# Side-chain edits in a minibinder against a DUF7344 protein

The target was a DUF7344 domain-containing protein from Haloferacaceae.

Target sequence: MAAQGHSGTNRNRVQRVQDVLGDPRRRRVLRELADLPTEQVDFETLADRVAQTAPTDRERLASDLHHIHLPKLADLGVITYDAKHRTITHHTCRVADVLALASEALEHTR

Starting binder sequence: PRRFFRRFYRGGPLTPEERREARELLRRLGLAEDIIEFMINASPHSSERVLERARERYPEEEARVILLVWEAMKLYMYIRAKRAARAR

This is the structural model for those sequences.
């Protein structure tokens, strides 16, 4: 028997996923990380890649990545961002967990 | 392998193999068949178009979560395909 007292918890987790992955800029970051040959990358390399197709200047982009996007992705658990050493590690398996969570919430709500 | 990744994200129709893989993934996740078919047929469209189409068929709350699942599925399949290509 499934634990049925998790209804409010699921809404909170889905809202967190929506807040983070509903933004195309953060989805783009994860795609750029997946395109790189290693799971760990330095901040400047990621910022340069994202900047290649962004209309925002490089300094503003780097500020947004550091202060907003990378922390939100880390809070969701799909990356680890070491701000002191300015390195990012992506966790591909965590995207599958996010997908499963959103799917359960969708079918539960119907 | 590189053309496969770009086709998936450029919005062309899915190949029969890609459709089979997506269906199997979505079925394992427990999604209803109508949702699965909606998502499979949405693949060539932008996120904005997908949300618009979902709103025509589903309540607003469901439509937004449908878009979220669809975006997460595309990202997962992209990541998985990139990893498989590197393993060779």
């Amino acid at each position: 028997m499934a634990a049925q007292g998790h209804s409010g918890t699921n809404r909170n987790r889905v809202q967190r996923v929506q807040d983070v992955l509903g933004d195309p800029r953060r989805r783009r970051v994860l795609r750029e990380l997946a395109d790189l040959p290693t799971e760990q990358v330095d901040f400047e390399t990621l910022a340069d890649r994202v900047a290649q197709t962004a209309p925002t200047d490089r300094e503003r982009l780097a500020s947004d990545l550091h202060h907003i996007h990378l922390p939100k992705l880390a809070d969701l658990g799909v990356i680890t961002y070491d701000a002191k050493h300015r390195t990012i590690t992506h966790h591909t398996c965590r995207v599958a967990d996010v997908l499963a969570l959103a799917s359960e919430a969708l079918e539960h709500t119907r | 392998p590189r053309r496969f990744f770009r086709r998936f994200y450029r919005g062309g129709p899915l190949t029969p193999e890609e459709r089979r893989e997506a269906r199997e993934l979505l079925r394992r996740l427990g999604l209803a068949e109508d949702i699965i078919e909606f998502m499979i047929n949405a693949s060539p469209h932008s996120s904005e178009r997908v949300l618009e189409r979902a709103r025509e068929r589903y309540p607003e709350e469901e439509a937004r979560v449908i878009l979220l699942v669809w975006e997460a599925m595309k990202l997962y399949m992209y990541i998985r395909a990139k990893r498989a290509a590197r393993a060779r």

All structures and binding outcomes described here were predicted by computation, and none was checked by experiment.

## 1. Arg86→Met

The starting design served as the first reference. Its Arg86, near the end of helix 5, hydrogen-bonded to the target backbone at Ala34, Asp35 and Leu36 and rested against Pro37. Arg86→Met was predicted to weaken binding and was dropped. The variant could not be placed on the target with confidence. Methionine has no side-chain hydrogen-bond donor, so losing the backbone bonds was a likely cause.

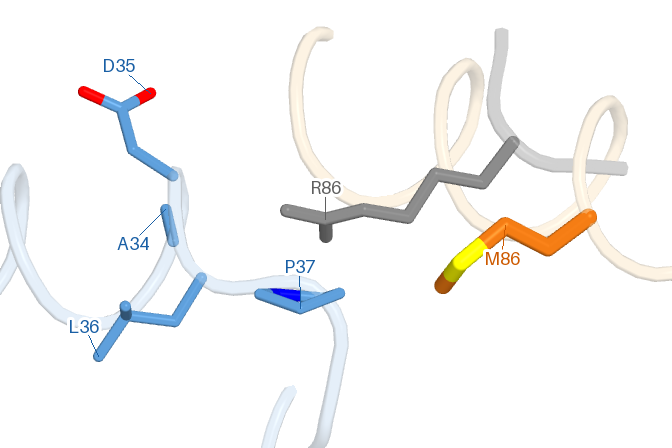
Arg86→Met beside target Ala34, Asp35, Leu36 and Pro37, with the old side chain gray, the new one orange and target residues blue. The close-ups each come from a single predicted structure, whose polar contacts are dashed; the description keeps to bonds found in a majority of the models.

## 2. Glu71→Asp

Glu71, in the middle of binder helix 5, lay against target Arg27 and formed a salt bridge with it. With Glu71→Asp the modelled interaction got weaker, and the reference stood. No reliable pose emerged. Aspartate keeps the charge but is one methylene shorter, which suggested that reach or contact area mattered here.

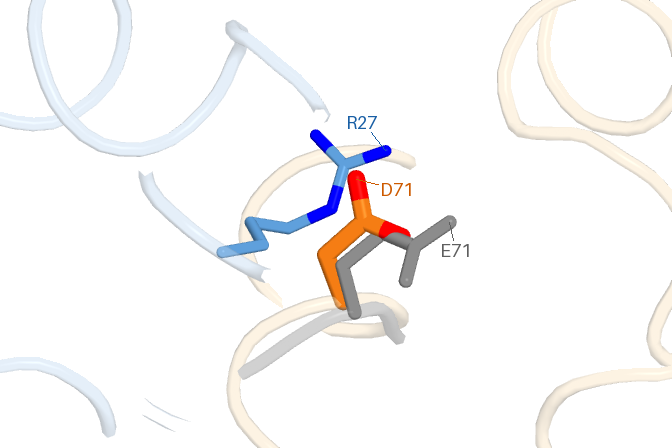
Glu71→Asp beside target Arg27.

## 3. Glu71→Trp

Glu71→Trp replaced the same glutamate, the salt-bridge partner of target Arg27, with a large aromatic residue. The edit was predicted to strengthen binding greatly, and the variant became the reference.

Trp71 still lay against Arg27 and also reached target Leu30. Elsewhere, binder Phe8 met target Arg31 and binder Leu31 met target Leu106. An indole ring offers a broad face to both arginine and leucine side chains, and burying that surface probably outweighed the lost charge pair.

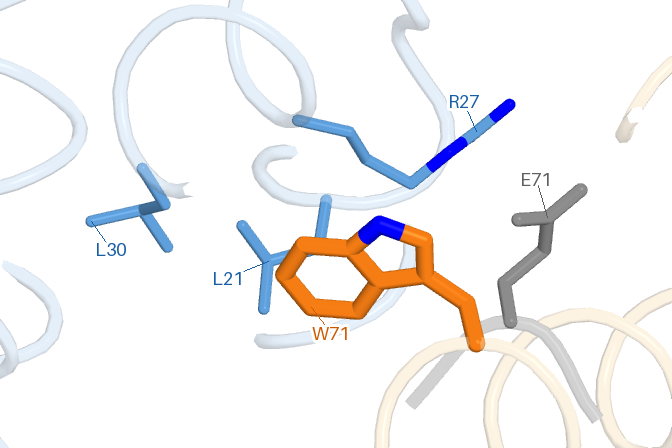
Glu71→Trp with target Leu21, Arg27 and Leu30.

## 4. Arg64→Glu

Arg64, early in binder helix 5, only grazed target Gln18. Reversing its charge with Arg64→Glu was computed to be highly unfavorable, so arginine stayed.

Glu64 found no lasting partner. Binder Val65 shifted from target Ala102 to Ala105, and binder Leu68 lost target Val17. The faint original contact could hardly explain so large an effect, though disturbed packing nearby or the altered charge may have contributed.

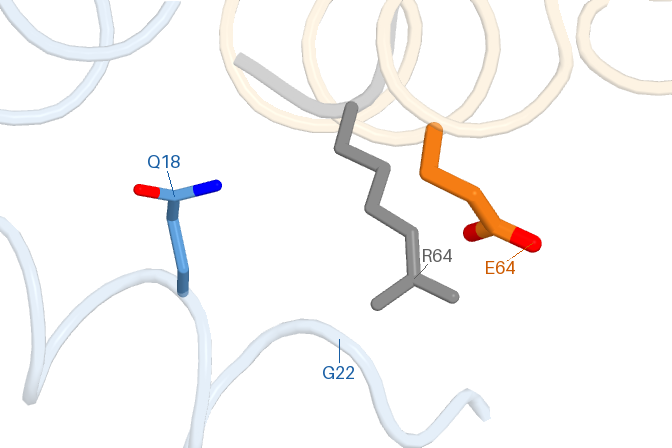
Arg64→Glu near target Gln18 and Gly22.

## 5. Tyr76→Phe

Tyr76→Phe removed the hydroxyl from a ring in binder helix 5 that sat against target Ala96 and Leu99. Predicted binding was essentially unchanged, and the edit was not kept.

Phe76 touched the same residues, suggesting that the ring did the work at this nonpolar patch. Binder Leu31 gained a contact with target Glu107, while binder Phe8 parted from target Arg31.

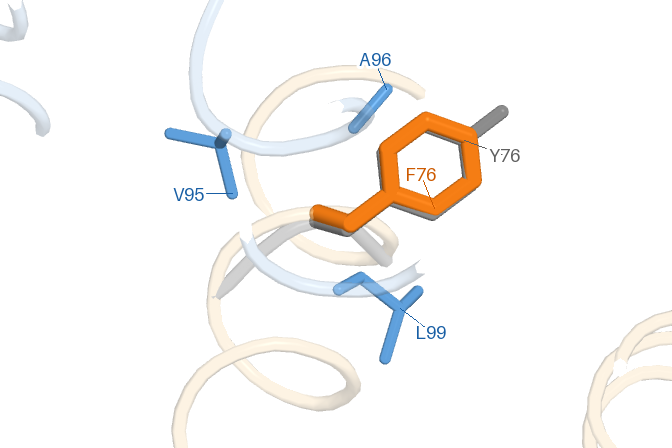
Tyr76→Phe with target Val95, Ala96 and Leu99.

## 6. Glu62→Phe

Near the start of helix 5, binder Glu62 leaned on target Leu106 and formed a salt bridge with Arg110. The predicted effect of Glu62→Phe was strongly negative, and the reference was retained. The model offered no trustworthy arrangement of this complex. The ring gave up the charge pair and may also have been too bulky, but these causes could not be separated.

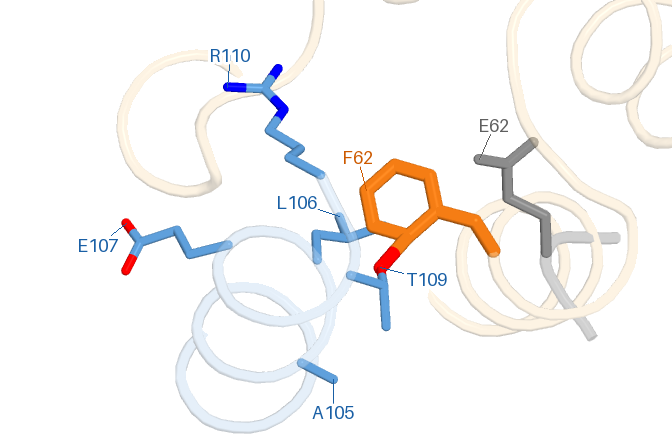
Glu62→Phe with target Ala105, Leu106, Glu107, Thr109 and Arg110.

## 7. Lys82→Arg

In the reference, Lys82 of binder helix 5 donated hydrogen bonds to the backbone of target Ala34 and Leu36. Lys82→Arg left the modelled interaction about as strong as before, and lysine remained.

Arg82 bonded to the backbone of target Ala34 and Asp35 and lay against Asp35. Binder Leu31 also picked up target Glu107, and binder Trp71 reached target Leu21. Either long, positively charged donor seemed able to serve this cluster of carbonyl oxygens.

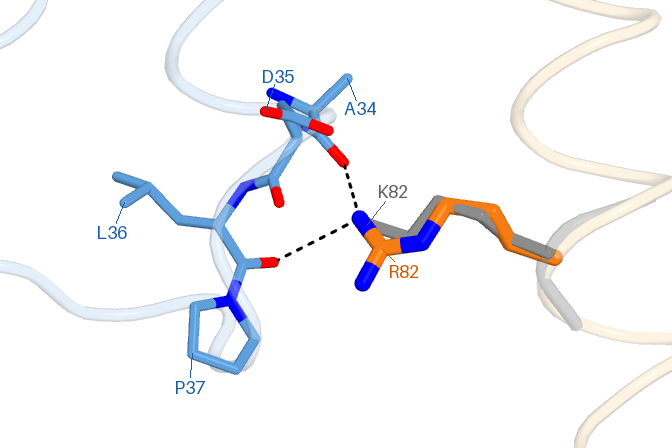
Lys82→Arg beside target Ala34, Asp35, Leu36 and Pro37.

## 8. Asp34→Ser

Asp34, in binder helix 3, formed a salt bridge with target Arg110. Asp34→Ser was computed to be roughly neutral and was not adopted.

Serine made no persistent contact with the target, and binder Phe8 lost target Arg31. The bridge may have been dispensable because binder Glu62 also paired with Arg110.

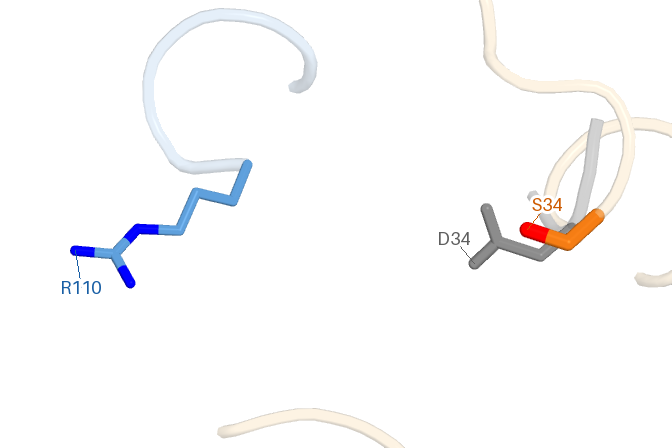
Asp34→Ser beside target Arg110.

## 9. Phe5→Trp

Phe5→Trp enlarged a ring in binder helix 1 that touched target Asp35. The predicted effect was negligible, and phenylalanine stayed.

Trp5 did not settle against the target, and the contact between binder Phe8 and target Arg31 also disappeared. These helix 1 contacts therefore appeared to contribute little.

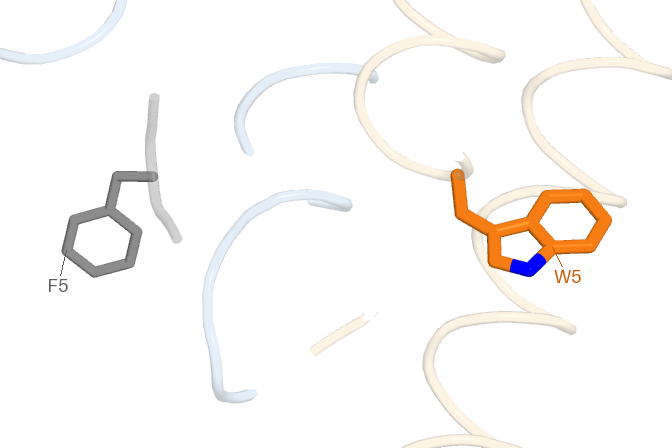
Phe5→Trp, with the earlier binder superimposed on the new pose and no target residue near enough to be drawn.

## 10. Lys82→Phe

Lys82→Phe put an aromatic ring in place of the binder amine that bonded to the backbone of target Ala34 and Leu36. It was predicted to impair binding severely and was discarded. The variant's position on the target remained uncertain. Unlike lysine and arginine, phenylalanine offers carbonyl oxygens neither a donor nor a positive charge, which probably explained the difference.

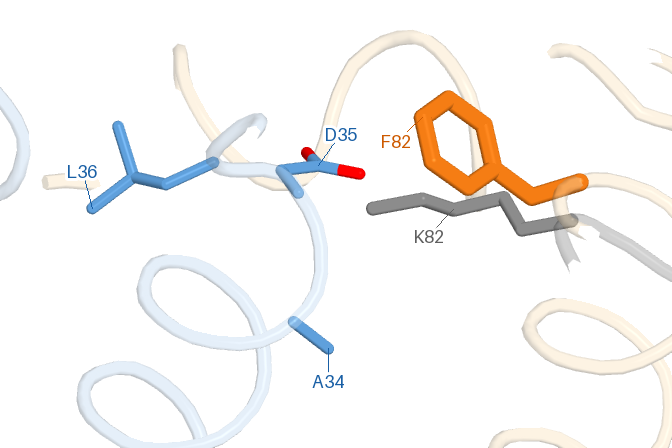
Lys82→Phe, with the variant superimposed on the reference pose beside target Ala34, Asp35 and Leu36.

## 11. Ser47→Asp

Ser47, in binder helix 4, made only glancing contact with target Arg27. With Ser47→Asp the modelled interaction got stronger, and this variant, which also carried Trp71, became the reference.

Asp47 lay against target Arg27 and formed salt bridges with both Arg27 and Arg31. Binder Trp71 gained target Leu21, while binder Phe8 and Leu68 lost target Arg31 and Ala102, respectively. The carboxylate probably helped by complementing a basic patch that had lost an acidic partner when binder Glu71 was replaced.

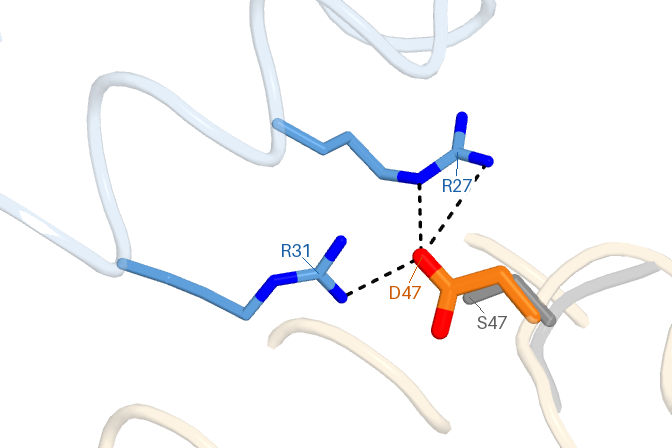
Ser47→Asp with target Arg27 and Arg31.

## 12. Ile35→Val

Ile35, in binder helix 3, rested on target Arg110. Trimming it with Ile35→Val made no appreciable difference to predicted binding, and the reference kept isoleucine. Valine preserved the contact, so the smaller branched side chain was apparently sufficient.

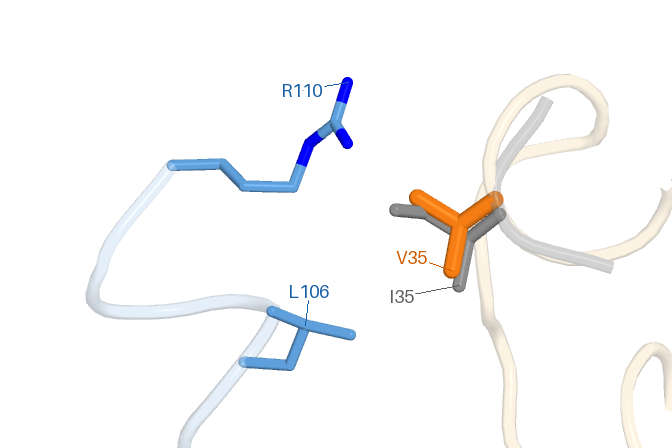
Ile35→Val with target Leu106 and Arg110.

## 13. Trp71→Asp

Binder Trp71 now spanned target Leu21, Arg27 and Leu30. Trp71→Asp was computed to be unfavorable, and tryptophan was retained.

Asp71 touched target Arg27 and formed a salt bridge with Arg31, but reached neither leucine. Binder Asp47 no longer lay closely against Arg27, and binder Val65 lost target Ala102. Together with the earlier variants at position 71, this suggested that broad nonpolar coverage was worth more here than a charge pair.

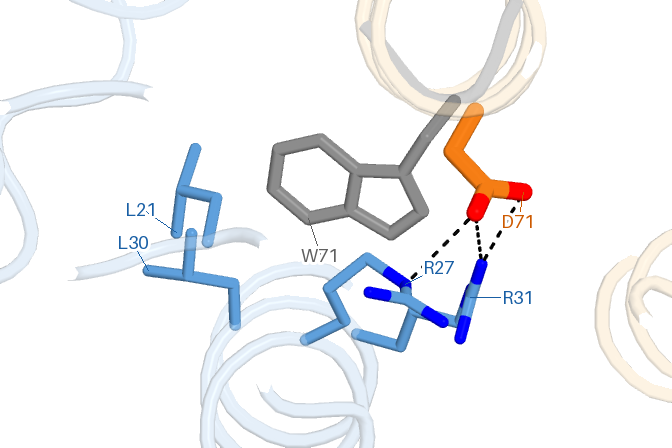
Trp71→Asp with target Leu21, Arg27, Leu30 and Arg31.

## 14. Leu29→Trp

Leu29, in binder helix 2, nestled against target Leu99 and Ala100. Leu29→Trp was predicted to weaken binding markedly and was set aside.

Trp29 touched the same residues, but packing along binder helix 5 changed: Val69 gained target Leu99, Tyr76 lost it, and Ile79 lost target Val95. The larger ring may have acted as a wedge between surfaces that already fitted closely.

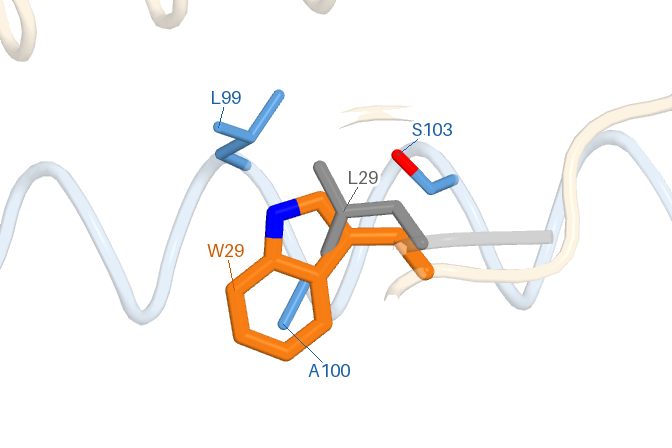
Leu29→Trp with target Leu99, Ala100 and Ser103.

## 15. Tyr78→Arg

Tyr78, in binder helix 5, covered target Ala34 and Asp35 and hydrogen-bonded to the latter. After Tyr78→Arg the modelled interaction was about the same, and the reference did not change. Arg78 formed a salt bridge with target Asp35, which plausibly made up for the lost ring contacts and hydroxyl bond.

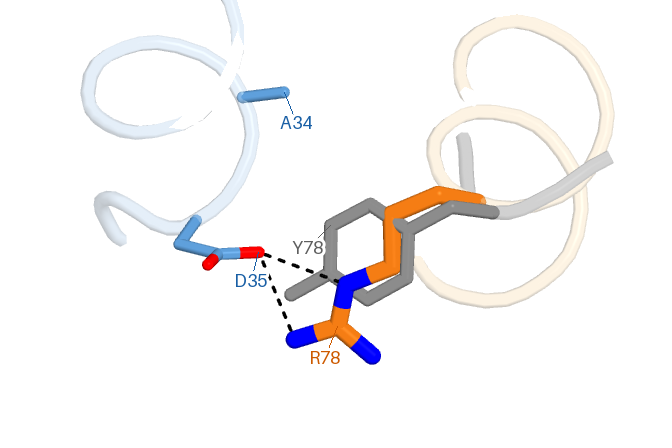
Tyr78→Arg beside target Ala34 and Asp35.

## 16. Val69→Met

Val69→Met lengthened a side chain in binder helix 5 that sat against target Ala102. Its predicted effect was negative, so valine stayed.

Met69 reached target Leu99 and Ser103 as well as Ala102. Binder Arg64 gained a backbone hydrogen bond with target Gln18, and binder Leu68 met target Val98. However, binder Val65 and Ile66 both lost target Leu106, and binder Ile79 lost target Val95. The longer side chain seemed to gain its contacts at the expense of more valuable packing elsewhere.

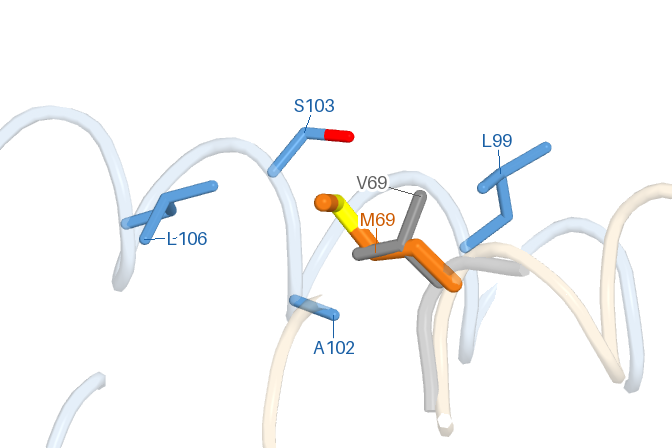
Val69→Met with target Leu99, Ala102, Ser103 and Leu106.

## 17. Lys82→Glu

In this reference, binder Lys82 hydrogen-bonded to the backbone of target Ala34, Asp35 and Leu36. Lys82→Glu made the modelled interaction much weaker and was not carried forward.

Glu82 had no stable target contact. Binder Leu29, Leu31 and Tyr76 lost target Ala100, Ser103 and Leu99, respectively, although binder Glu62 gained a hydrogen bond to target Thr109. A carboxylate cannot donate hydrogen bonds to carbonyls, and this one was probably also repelled by target Asp35.

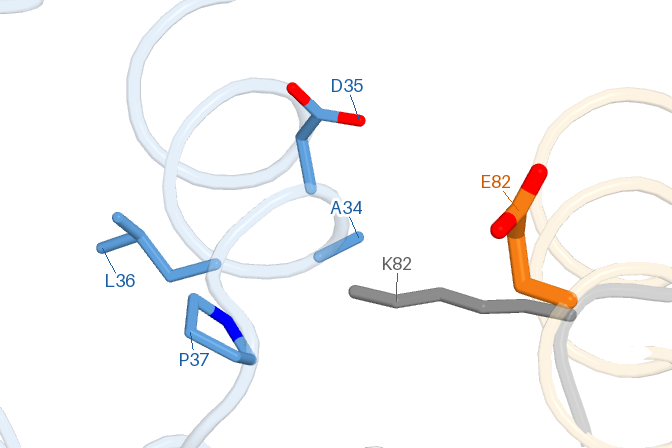
Lys82→Glu beside target Ala34, Asp35, Leu36 and Pro37.

## 18. Val65→Leu

Val65, in binder helix 5, touched target Ala102 and Leu106. Val65→Leu was predicted to improve binding, and the variant became the reference.

Leu65 kept target Leu106 and exchanged Ala102 for Ala105. Its longer reach may have given a closer fit, and leucine also suits a helix better than valine does. The contacts alone did not settle the reason.

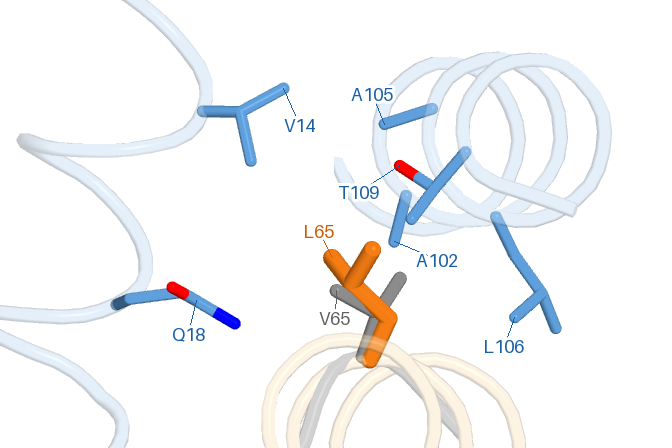
Val65→Leu with target Val14, Gln18, Ala102, Ala105, Leu106 and Thr109.

## The resulting design and what the predictions favor

The best design combined Ser47→Asp, Val65→Leu and Glu71→Trp. Its interface was modelled with confidence, and its predicted binding was much stronger than that of the starting design.

Final binder sequence: PRRFFRRFYRGGPLTPEERREARELLRRLGLAEDIIEFMINASPHSDERVLERARERYPEEEARLILLVWWAMKLYMYIRAKRAARAR

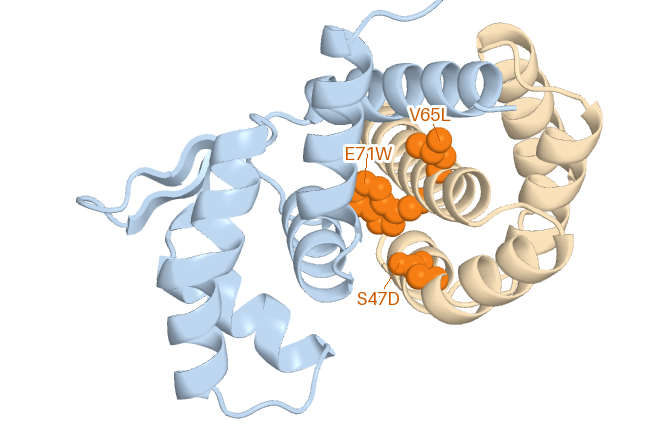
The whole final complex, with the target pale blue, the binder pale orange and the side chains that differ from the start shown as orange spheres.

The predictions favor a binder that lays the largely nonpolar face of helix 5 across the target's helices. Binder position 71 is best served by a large aromatic side chain covering target Leu21, Arg27 and Leu30, while an acid at position 47 pairs with target Arg27 and Arg31. Along the target stretch from Leu99 to Leu106, size matters: leucine is preferred to valine at binder position 65, valine to methionine at 69, and leucine to tryptophan at 29.

At the ends of helix 5, the predictions favor polar anchors. Binder position 82 calls for a positively charged donor, lysine or arginine, facing the target backbone from Ala34 to Leu36, and position 62 for glutamate facing target Arg110. Binder Arg64 and Arg86 also seem worth keeping, although each was tested with a single substitution and neither made a steady contact in the final model. Binder positions 5, 34, 35, 76 and 78 tolerated the edits tried.

The changes to avoid, by these predictions, are an acid at 64, 71 or 82, an aromatic ring in place of the charged anchors at 62 and 82, and added bulk at 29 or 69.